# Designing a nanobody against the 10 kDa chaperonin

The target, the 10 kDa chaperonin: MKPIGKYIAIEPINEKLKTSSGLMLSSDDVKDFRYKKGTVIKPGTEVTQIKEGDTIFYDKGAGHTMMIDERVVTLIREPDVVVVV

The starting binder, a nanobody (VHH): QVQLQESGGGLVQAGGSLRLSCAGSGRSLSTFVLAWFRQAPGKEREFVSSINANGDRTVYRDSVKGRFTIARDNAANAVYLQMNSLKPEDTAVYYCAALDLDIDKLYWGQGTQVTVSS

The predicted pose of the binder on its target:
């Protein structure tokens, strides 16, 4: 499969043991920015800094799940990526 | 547990340079993924750059690639952002962020203002 443009096909890492209580203990103004972790299946044709097999963190509101090649995958866009491990 | 404090912001003319620093305290940052984000008034906070714990993977937002350089110094417990060829659209509050991969927790600094005049 070959995502087009800045789309990235990922497999979400589903961590059922992780609670929502992963609280920040830094300053009073720290925003509790929640993210999801995933493994990159295939970067899109215009994605240059993220490669197959990378572990990434992305915006929790991003992504659309679909069936591609008999796999369930999540599509996000490159700007949805917050961190590459 | 970890606190982050940015410094090095200020006013600079277009075409100029600034170097942002982010110092960590409370814990060593050596196992963290470190990153810079920025937020202009009225806009959403956006990713700027990241560097992995080993220091061998860096990622840049397309609009800063070739102009900004992220670097980490584990001995100083710090991460830096060298910003060259600054443009007015780089004007924002810049935030340091540290991701603790052991617990999947993201820590944020307080931010430092960068203003680029034309």
């Amino acid at each position: 499969m070959k995502p087009i443009g800045k789309y990235i096909a990922i497999e979400p890492i589903n961590e059922k043991l992780k609670t929502s209580s992963g609280l920040m203990l830094s300053s009073d103004d720290v925003k509790d920015f929640r993210y999801k972790k995933g493994t990159v299946i295939k970067p899109g044709t215009e994605v240059t800094q993220i490669k197959e097999g990378d572990t990434i963190f992305y915006d929790k509101g991003a992504g659309h799940t679909m069936m591609i090649d008999e796999r369930v995958v999540t599509l996000i866009r490159e700007p949805d990526v917050v961190v590459v491990v | 547990q970890v606190q982050l404090q940015e410094s090095g912001g200020g006013l600079v003319q277009a075409g100029g340079s600034l170097r942002l620093s982010c110092a960590g305290s409370g814990r060593s940052l050596s196992t963290f993924v470190l990153a810079w984000f920025r937020q202009a008034p009225g806009k959403e906070r956006e990713f700027v750059s990241s560097i992995n714990a080993n220091g061998d993977r860096t990622v840049y937002r397309d609009s800063v690639k070739g102009r900004f350089t992220i670097a980490r110094d584990n001995a100083a417990n710090a991460v830096y952002l060298q910003m060259n060829s600054l443009k007015p659209e780089d004007t924002a509050v810049y935030y340091c962020a540290a991701l603790d991969l052991d617990i999947d927790k993201l820590y944020w600094g307080q931010g430092t203002q960068v203003t680029v005049s034309s």

The site on the target includes a run of valines, Val81 to Val85, at the end of the chain. Around it lie the aromatic strand residues Tyr35 and Phe57, a loop from Thr48 to Lys51, and the acidic Asp54. The starting nanobody has no reliably predicted position on the target.

All structures and effects on binding described here are inferred by computation, and none has been measured. Residues are numbered sequentially along each chain, without an antibody numbering scheme. Every edit is to the binder, in its loops CDR1, CDR2 or CDR3, and each round starts from the best design so far and is compared with it.

1. What happens on changing valine 59 to leucine in CDR2 and isoleucine 103 to valine in CDR3? The design ranks better, and both edits carry forward. The binder now takes up a defined position, with Leu59 against the target's Gln49, Val83 and Val84, while Val103 makes no consistent contact. Leucine's longer reach may suit this nonpolar patch, though the edits are not tested separately.

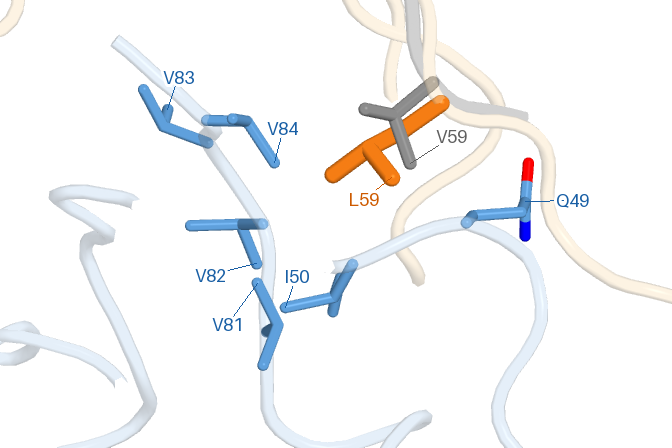
Valine 59 to leucine, with the old side chain in gray, the new one in orange, and target Gln49, Ile50 and Val81 to Val84 in blue. Each close-up shows one of several predicted models, with close polar atoms joined by dashes; the text counts only contacts that most of the models share.

2. How does the binder fare with leucine 59 to threonine and, in CDR3, leucine 99 to tryptophan? It ranks far worse and can no longer be placed reliably. In the best design so far, Leu99 rests on target Phe57 and Val83. Tryptophan may crowd that spot, and the shorter, polar threonine may cover the target's valines poorly.

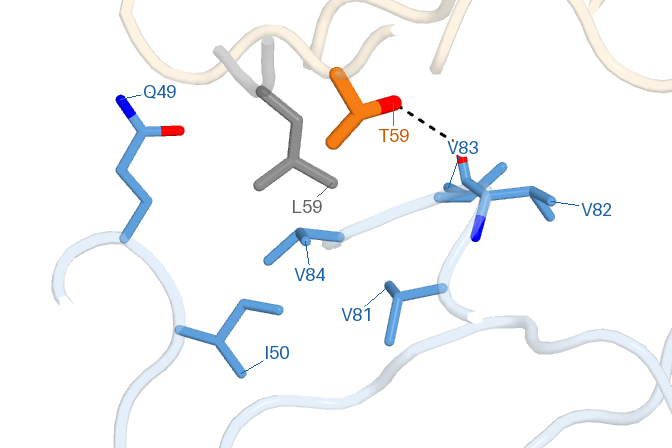
Leucine 59 to threonine, beside target Gln49, Ile50 and Val81 to Val84.

3. What about serine 50 to tyrosine, leucine 59 to valine and lysine 105 to phenylalanine? This set is computed to be strongly unfavorable, leaving no dependable binding geometry. Before the edits, Ser50 in CDR2 hydrogen-bonds to the backbone of target Val82, and Lys105 in CDR3 forms a salt bridge with target Asp29. A tyrosine ring may not fit where serine approaches the backbone so closely.

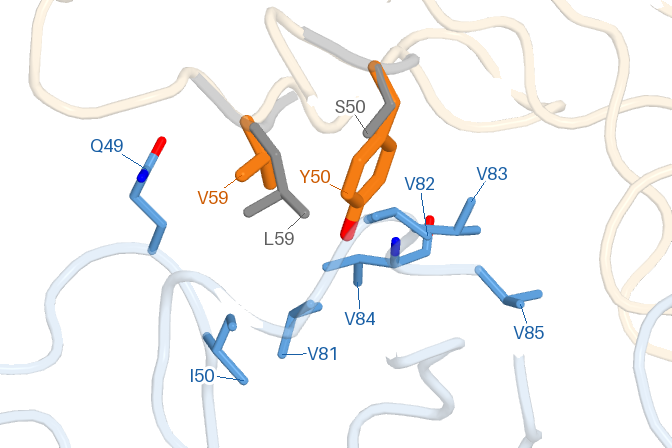
Serine 50 to tyrosine and leucine 59 to valine, overlaid on the earlier design's pose, with target Gln49 and Val81 to Val85.

4. What follows from leucine 59 to tyrosine, leucine 101 to lysine and leucine 106 to isoleucine? The variant ranks far worse, and its placement is uncertain. In the unedited CDR3, Leu101 lies against target Phe57 and Val85, and Leu106 against target Tyr35. Putting a charge on that nonpolar surface is one plausible cost, and the new shapes at 59 and 106 are others.

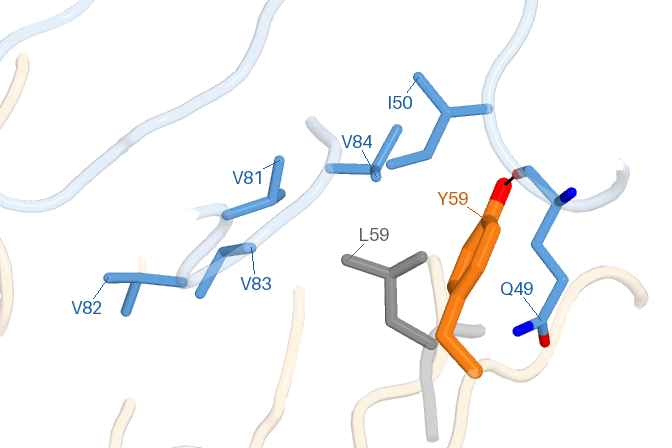
Leucine 59 to tyrosine, with target Gln49, Ile50 and Val81 to Val84.

5. How do serine 50 to proline, leucine 99 to phenylalanine and leucine 106 to tyrosine affect the design? Together they rank far worse, and no convincing complex forms. Proline lacks serine's means of donating a hydrogen bond to target Val82 and may distort the binder's backbone. Its effect cannot be separated from that of the new rings.

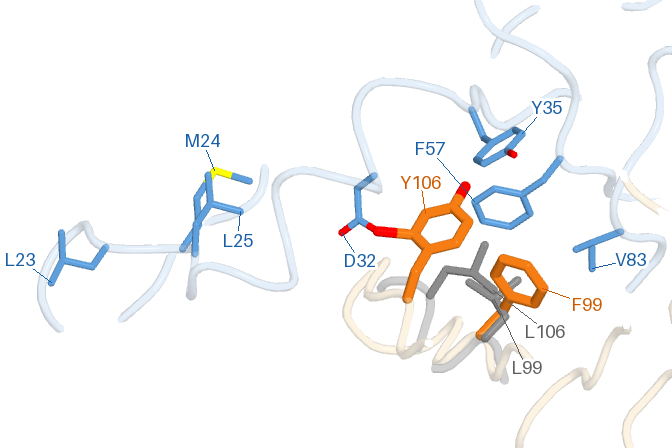
Leucine 106 to tyrosine and leucine 99 to phenylalanine, near target Tyr35, Phe57 and Val83.

6. What comes of serine 50 to glycine, leucine 99 to tryptophan and aspartate 104 to threonine? The result is computed to be highly unfavorable, with no settled position. Asp104 in CDR3 has mixed surroundings on the target: it pairs with Lys37 and touches Phe57, but sits near the like-charged Glu15. Threonine gives up both attraction and repulsion, while glycine removes the hydroxyl at 50, so several causes are possible.

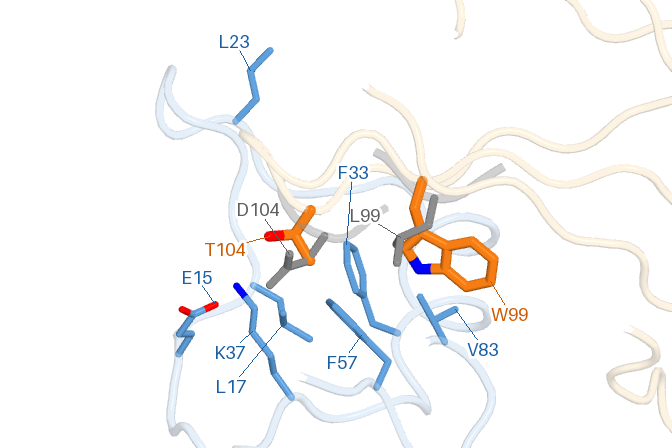
Aspartate 104 to threonine and leucine 99 to tryptophan, with target Glu15, Lys37, Phe57 and Val83.

7. What is the effect of arginine 57 to lysine and leucine 106 to methionine? The design ranks worse, and its position becomes doubtful. The binder's Arg57, in CDR2, forms a salt bridge with target Asp54, hydrogen-bonds to the Gln49 backbone and leans on Val84. Lysine keeps the charge but may not span these partners as arginine's broad tip does. A more flexible residue at 106 could also contribute.

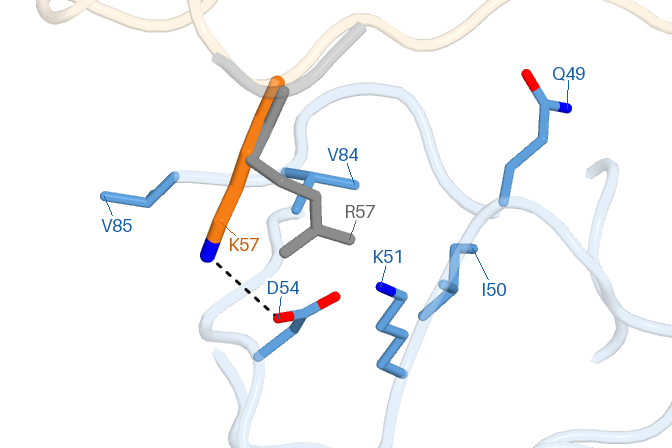
Arginine 57 to lysine, with target Gln49, Lys51, Asp54 and Val84.

8. What about leucine 99 to phenylalanine, lysine 105 to phenylalanine and leucine 106 to phenylalanine? This variant ranks far better and becomes the best design so far. Phe99 keeps the contacts with target Phe57 and Val83, Phe106 reaches target Val82 as well as Tyr35, and Leu59 picks up target Ile50. Phe105 has no lasting partner, the salt bridges to target Asp29 and Lys37 disappear, and the binder's Asn52 loosens from target Val85. Broader nonpolar packing seems to outweigh these losses. Phe99 and Phe105 each appear in an earlier losing set, so a poor round need not rule out every edit in it.

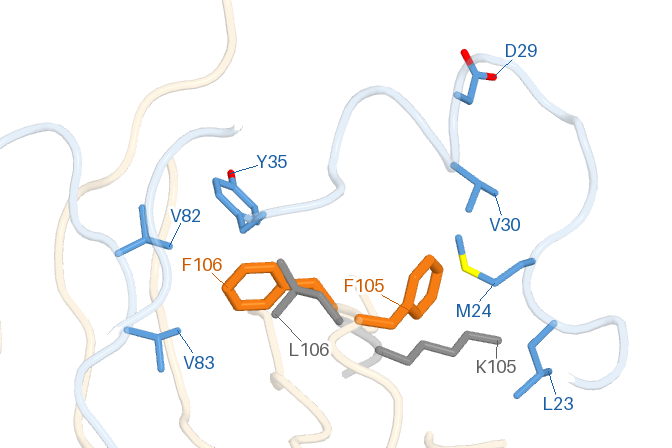
Leucine 106 to phenylalanine and lysine 105 to phenylalanine, with target Asp29, Tyr35, Val82 and Val83.

9. Where do leucine 59 to glutamate and phenylalanine 105 to histidine leave the design? It ranks far worse, without a trustworthy fit. Leu59 nestles among target Gln49, Ile50 and Val81 to Val84, where a carboxylate would probably lose water with little compensation. That seems the likelier cause, since Phe105 has no regular contact to lose.

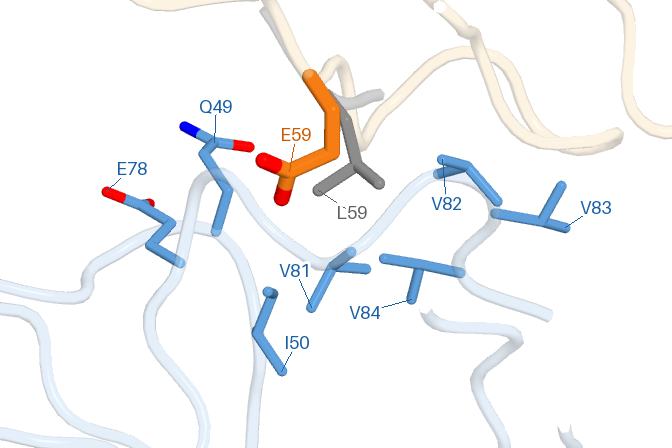
Leucine 59 to glutamate, with target Gln49, Glu78 and Val81 to Val84.

10. What happens with serine 50 to tyrosine, leucine 59 to isoleucine, phenylalanine 99 to tryptophan and leucine 101 to phenylalanine? The combination is computed to be very unfavorable, and the binder has no clear placement. Positions 50, 99 and 101 already meet the target's valine run, and all become bulkier, so crowding is a reasonable guess.

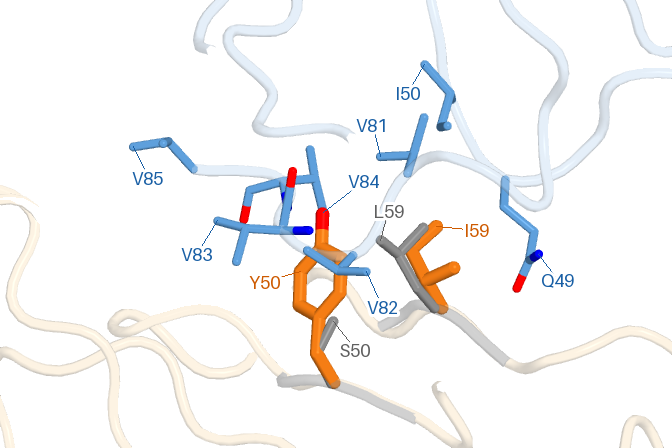
Leucine 59 to isoleucine and serine 50 to tyrosine, overlaid on the earlier design's pose, with target Gln49 and Val81 to Val85.

11. How do valine 33 to alanine, alanine 53 to isoleucine, leucine 59 to isoleucine and aspartate 104 to alanine fare? They are computed to be favorable as a group, and all are kept. Ala33 in CDR1 still meets target Val83, Ile53 in CDR2 finds no steady partner, and Ile59 covers a narrower patch, target Val83 and Val84. Position 104 trades target Leu17 for Tyr35, keeps Phe57 and no longer holds a negative charge near Glu15, which may explain some of the gain. The binder's Phe99 also reaches target Tyr35, while its Phe37 loses target Val82.

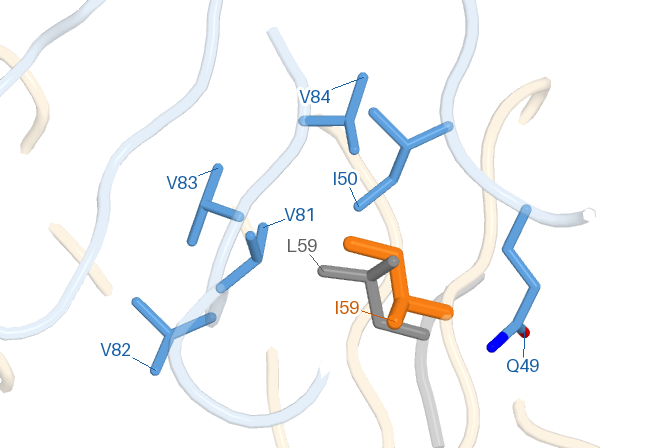
Leucine 59 to isoleucine, beside target Gln49, Ile50 and Val81 to Val84.

12. What follows from asparagine 52 to aspartate and leucine 101 to tyrosine? The pair ranks worse, although the binder stays docked. Asn52 only grazes target Val84 and Val85, and Asp52 grazes Val84 alone. Tyr101 keeps target Phe57 but exchanges Val85 for Val83. The cost may lie in uncovering Val85 or in bringing a charge near the valines.

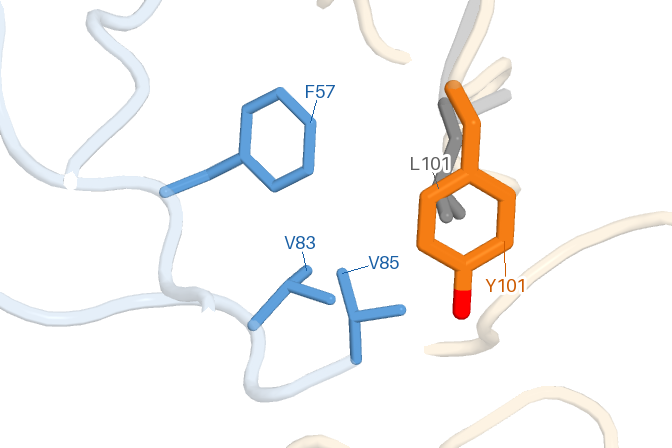
Leucine 101 to tyrosine, with target Phe57, Val83 and Val85.

13. What of arginine 57 to asparagine, phenylalanine 99 to valine, aspartate 102 to valine and phenylalanine 106 to tyrosine? The design ranks far worse and loses its defined position. Asparagine cannot keep the salt bridge to target Asp54, and valine probably underfills the space among target Tyr35, Phe57 and Val83. Asp102 merely brushes target Leu17 and Lys18, so its contacts explain little.

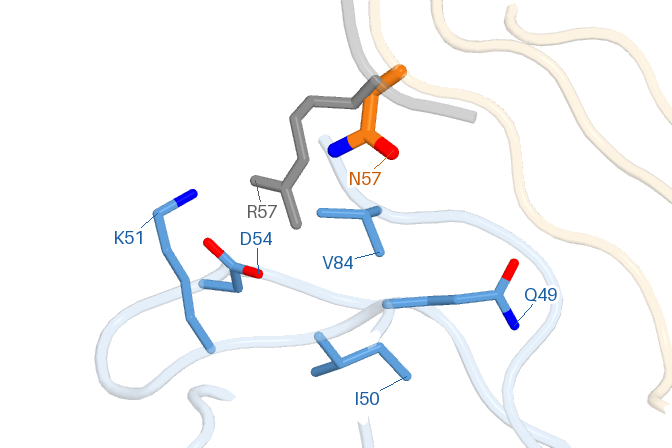
Arginine 57 to asparagine, with target Gln49, Lys51, Asp54 and Val84.

14. How does the design respond to isoleucine 59 to tyrosine, phenylalanine 99 to aspartate and phenylalanine 106 to tryptophan? These edits are computed to be strongly unfavorable, and no reliable complex emerges. Aspartate puts a charge where a ring meets the target's aromatic residues, while the larger side chains at 59 and 106 may not fit against target Val82 to Val84.

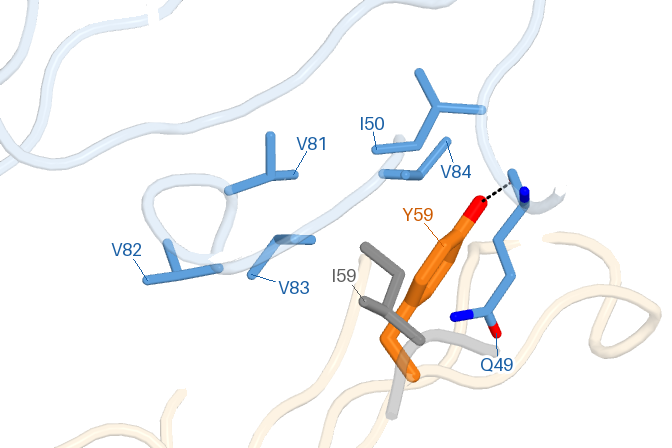
Isoleucine 59 to tyrosine, with target Gln49, Ile50 and Val81 to Val84.

15. What results from isoleucine 59 to valine, phenylalanine 99 to methionine and alanine 104 to leucine? The variant ranks far worse, though it still docks. Val59 keeps target Val83 and Val84, but Met99 retains only Val83. Leu104 leaves target Tyr35 and lies against Leu17, Phe33 and Phe57. The binder's Ala33, Leu101 and Phe106 lose target Val83, Val85 and Val82 respectively, suggesting that the loops have eased away from the valine run.

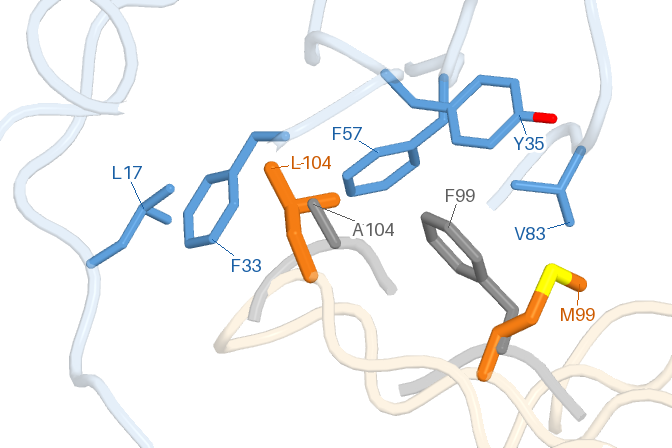
Alanine 104 to leucine and phenylalanine 99 to methionine, with target Leu17, Phe33, Tyr35, Phe57 and Val83.

16. What about asparagine 52 to aspartate, threonine 58 to isoleucine, isoleucine 59 to valine and aspartate 102 to glutamine? This set ranks far worse, with its placement unresolved. Of the residues replaced, only Ile59 packs firmly, and Thr58 just skims target Gln49. Shortening 59 may matter, but the contacts do not account for so large a drop.

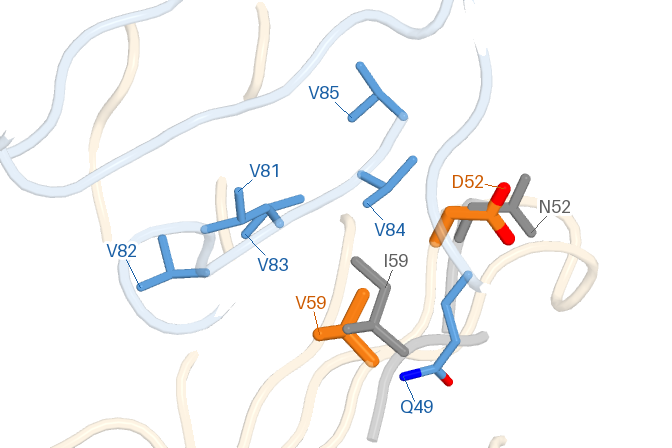
Isoleucine 59 to valine and asparagine 52 to aspartate, with target Gln49 and Val81 to Val85.

17. What happens with serine 50 to glutamate, isoleucine 59 to valine, leucine 101 to tyrosine and alanine 104 to asparagine? The change is computed to be highly unfavorable, and the binder cannot be positioned with confidence. Charged glutamate cannot donate serine's hydrogen bond to target Val82, and the more polar residues at 101 and 104 may suit target Phe57 less well.

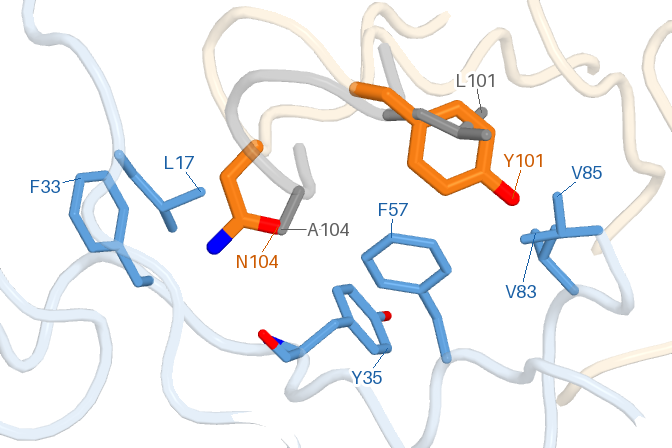
Leucine 101 to tyrosine and alanine 104 to asparagine, overlaid on the earlier design's pose, with target Tyr35, Phe57, Val83 and Val85.

The best design overall comes from round 11 and builds on rounds 1 and 8. It differs from the start at Ala33, Ile53, Ile59, Phe99, Val103, Ala104, Phe105 and Phe106. It ranks far better than the starting nanobody, and its interface is predicted with moderate confidence.

Its sequence: QVQLQESGGGLVQAGGSLRLSCAGSGRSLSTFALAWFRQAPGKEREFVSSININGDRTIYRDSVKGRFTIARDNAANAVYLQMNSLKPEDTAVYYCAAFDLDVAFFYWGQGTQVTVSS

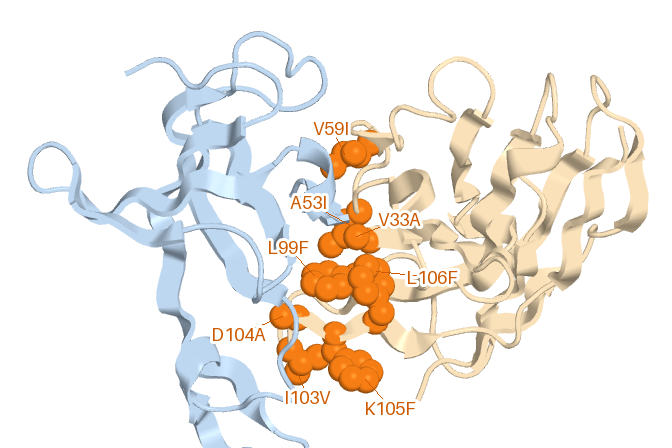
The whole final complex, with the target in pale blue, the binder in pale orange and the side chains that differ from the start as orange spheres.

For this target, the predictions favor close nonpolar cover of Val82 to Val85, Tyr35 and Phe57. On the binder, that means phenylalanine at 99 and 106, leucine at 101, leucine or isoleucine at 59, and small side chains such as alanine at 33 and 104.

They also favor keeping the binder's polar anchors: Ser50 for the target's Val82 backbone, and Arg57 for its Asp54 and Gln49. The unedited framework contributes too, with Phe47 on target Val82, Tyr60 and Lys65 along the target's Thr48 and Gln49 loop, and Asp62 paired with target Lys6.

Designs rank worse when they replace Ser50 or Arg57, put a shorter, polar or aromatic residue at 59, introduce a charge at 99 or 101, add a ring at 101, or use tryptophan at 99 or tyrosine or tryptophan at 106. Because every round combines edits, these are patterns to avoid rather than verdicts on single residues.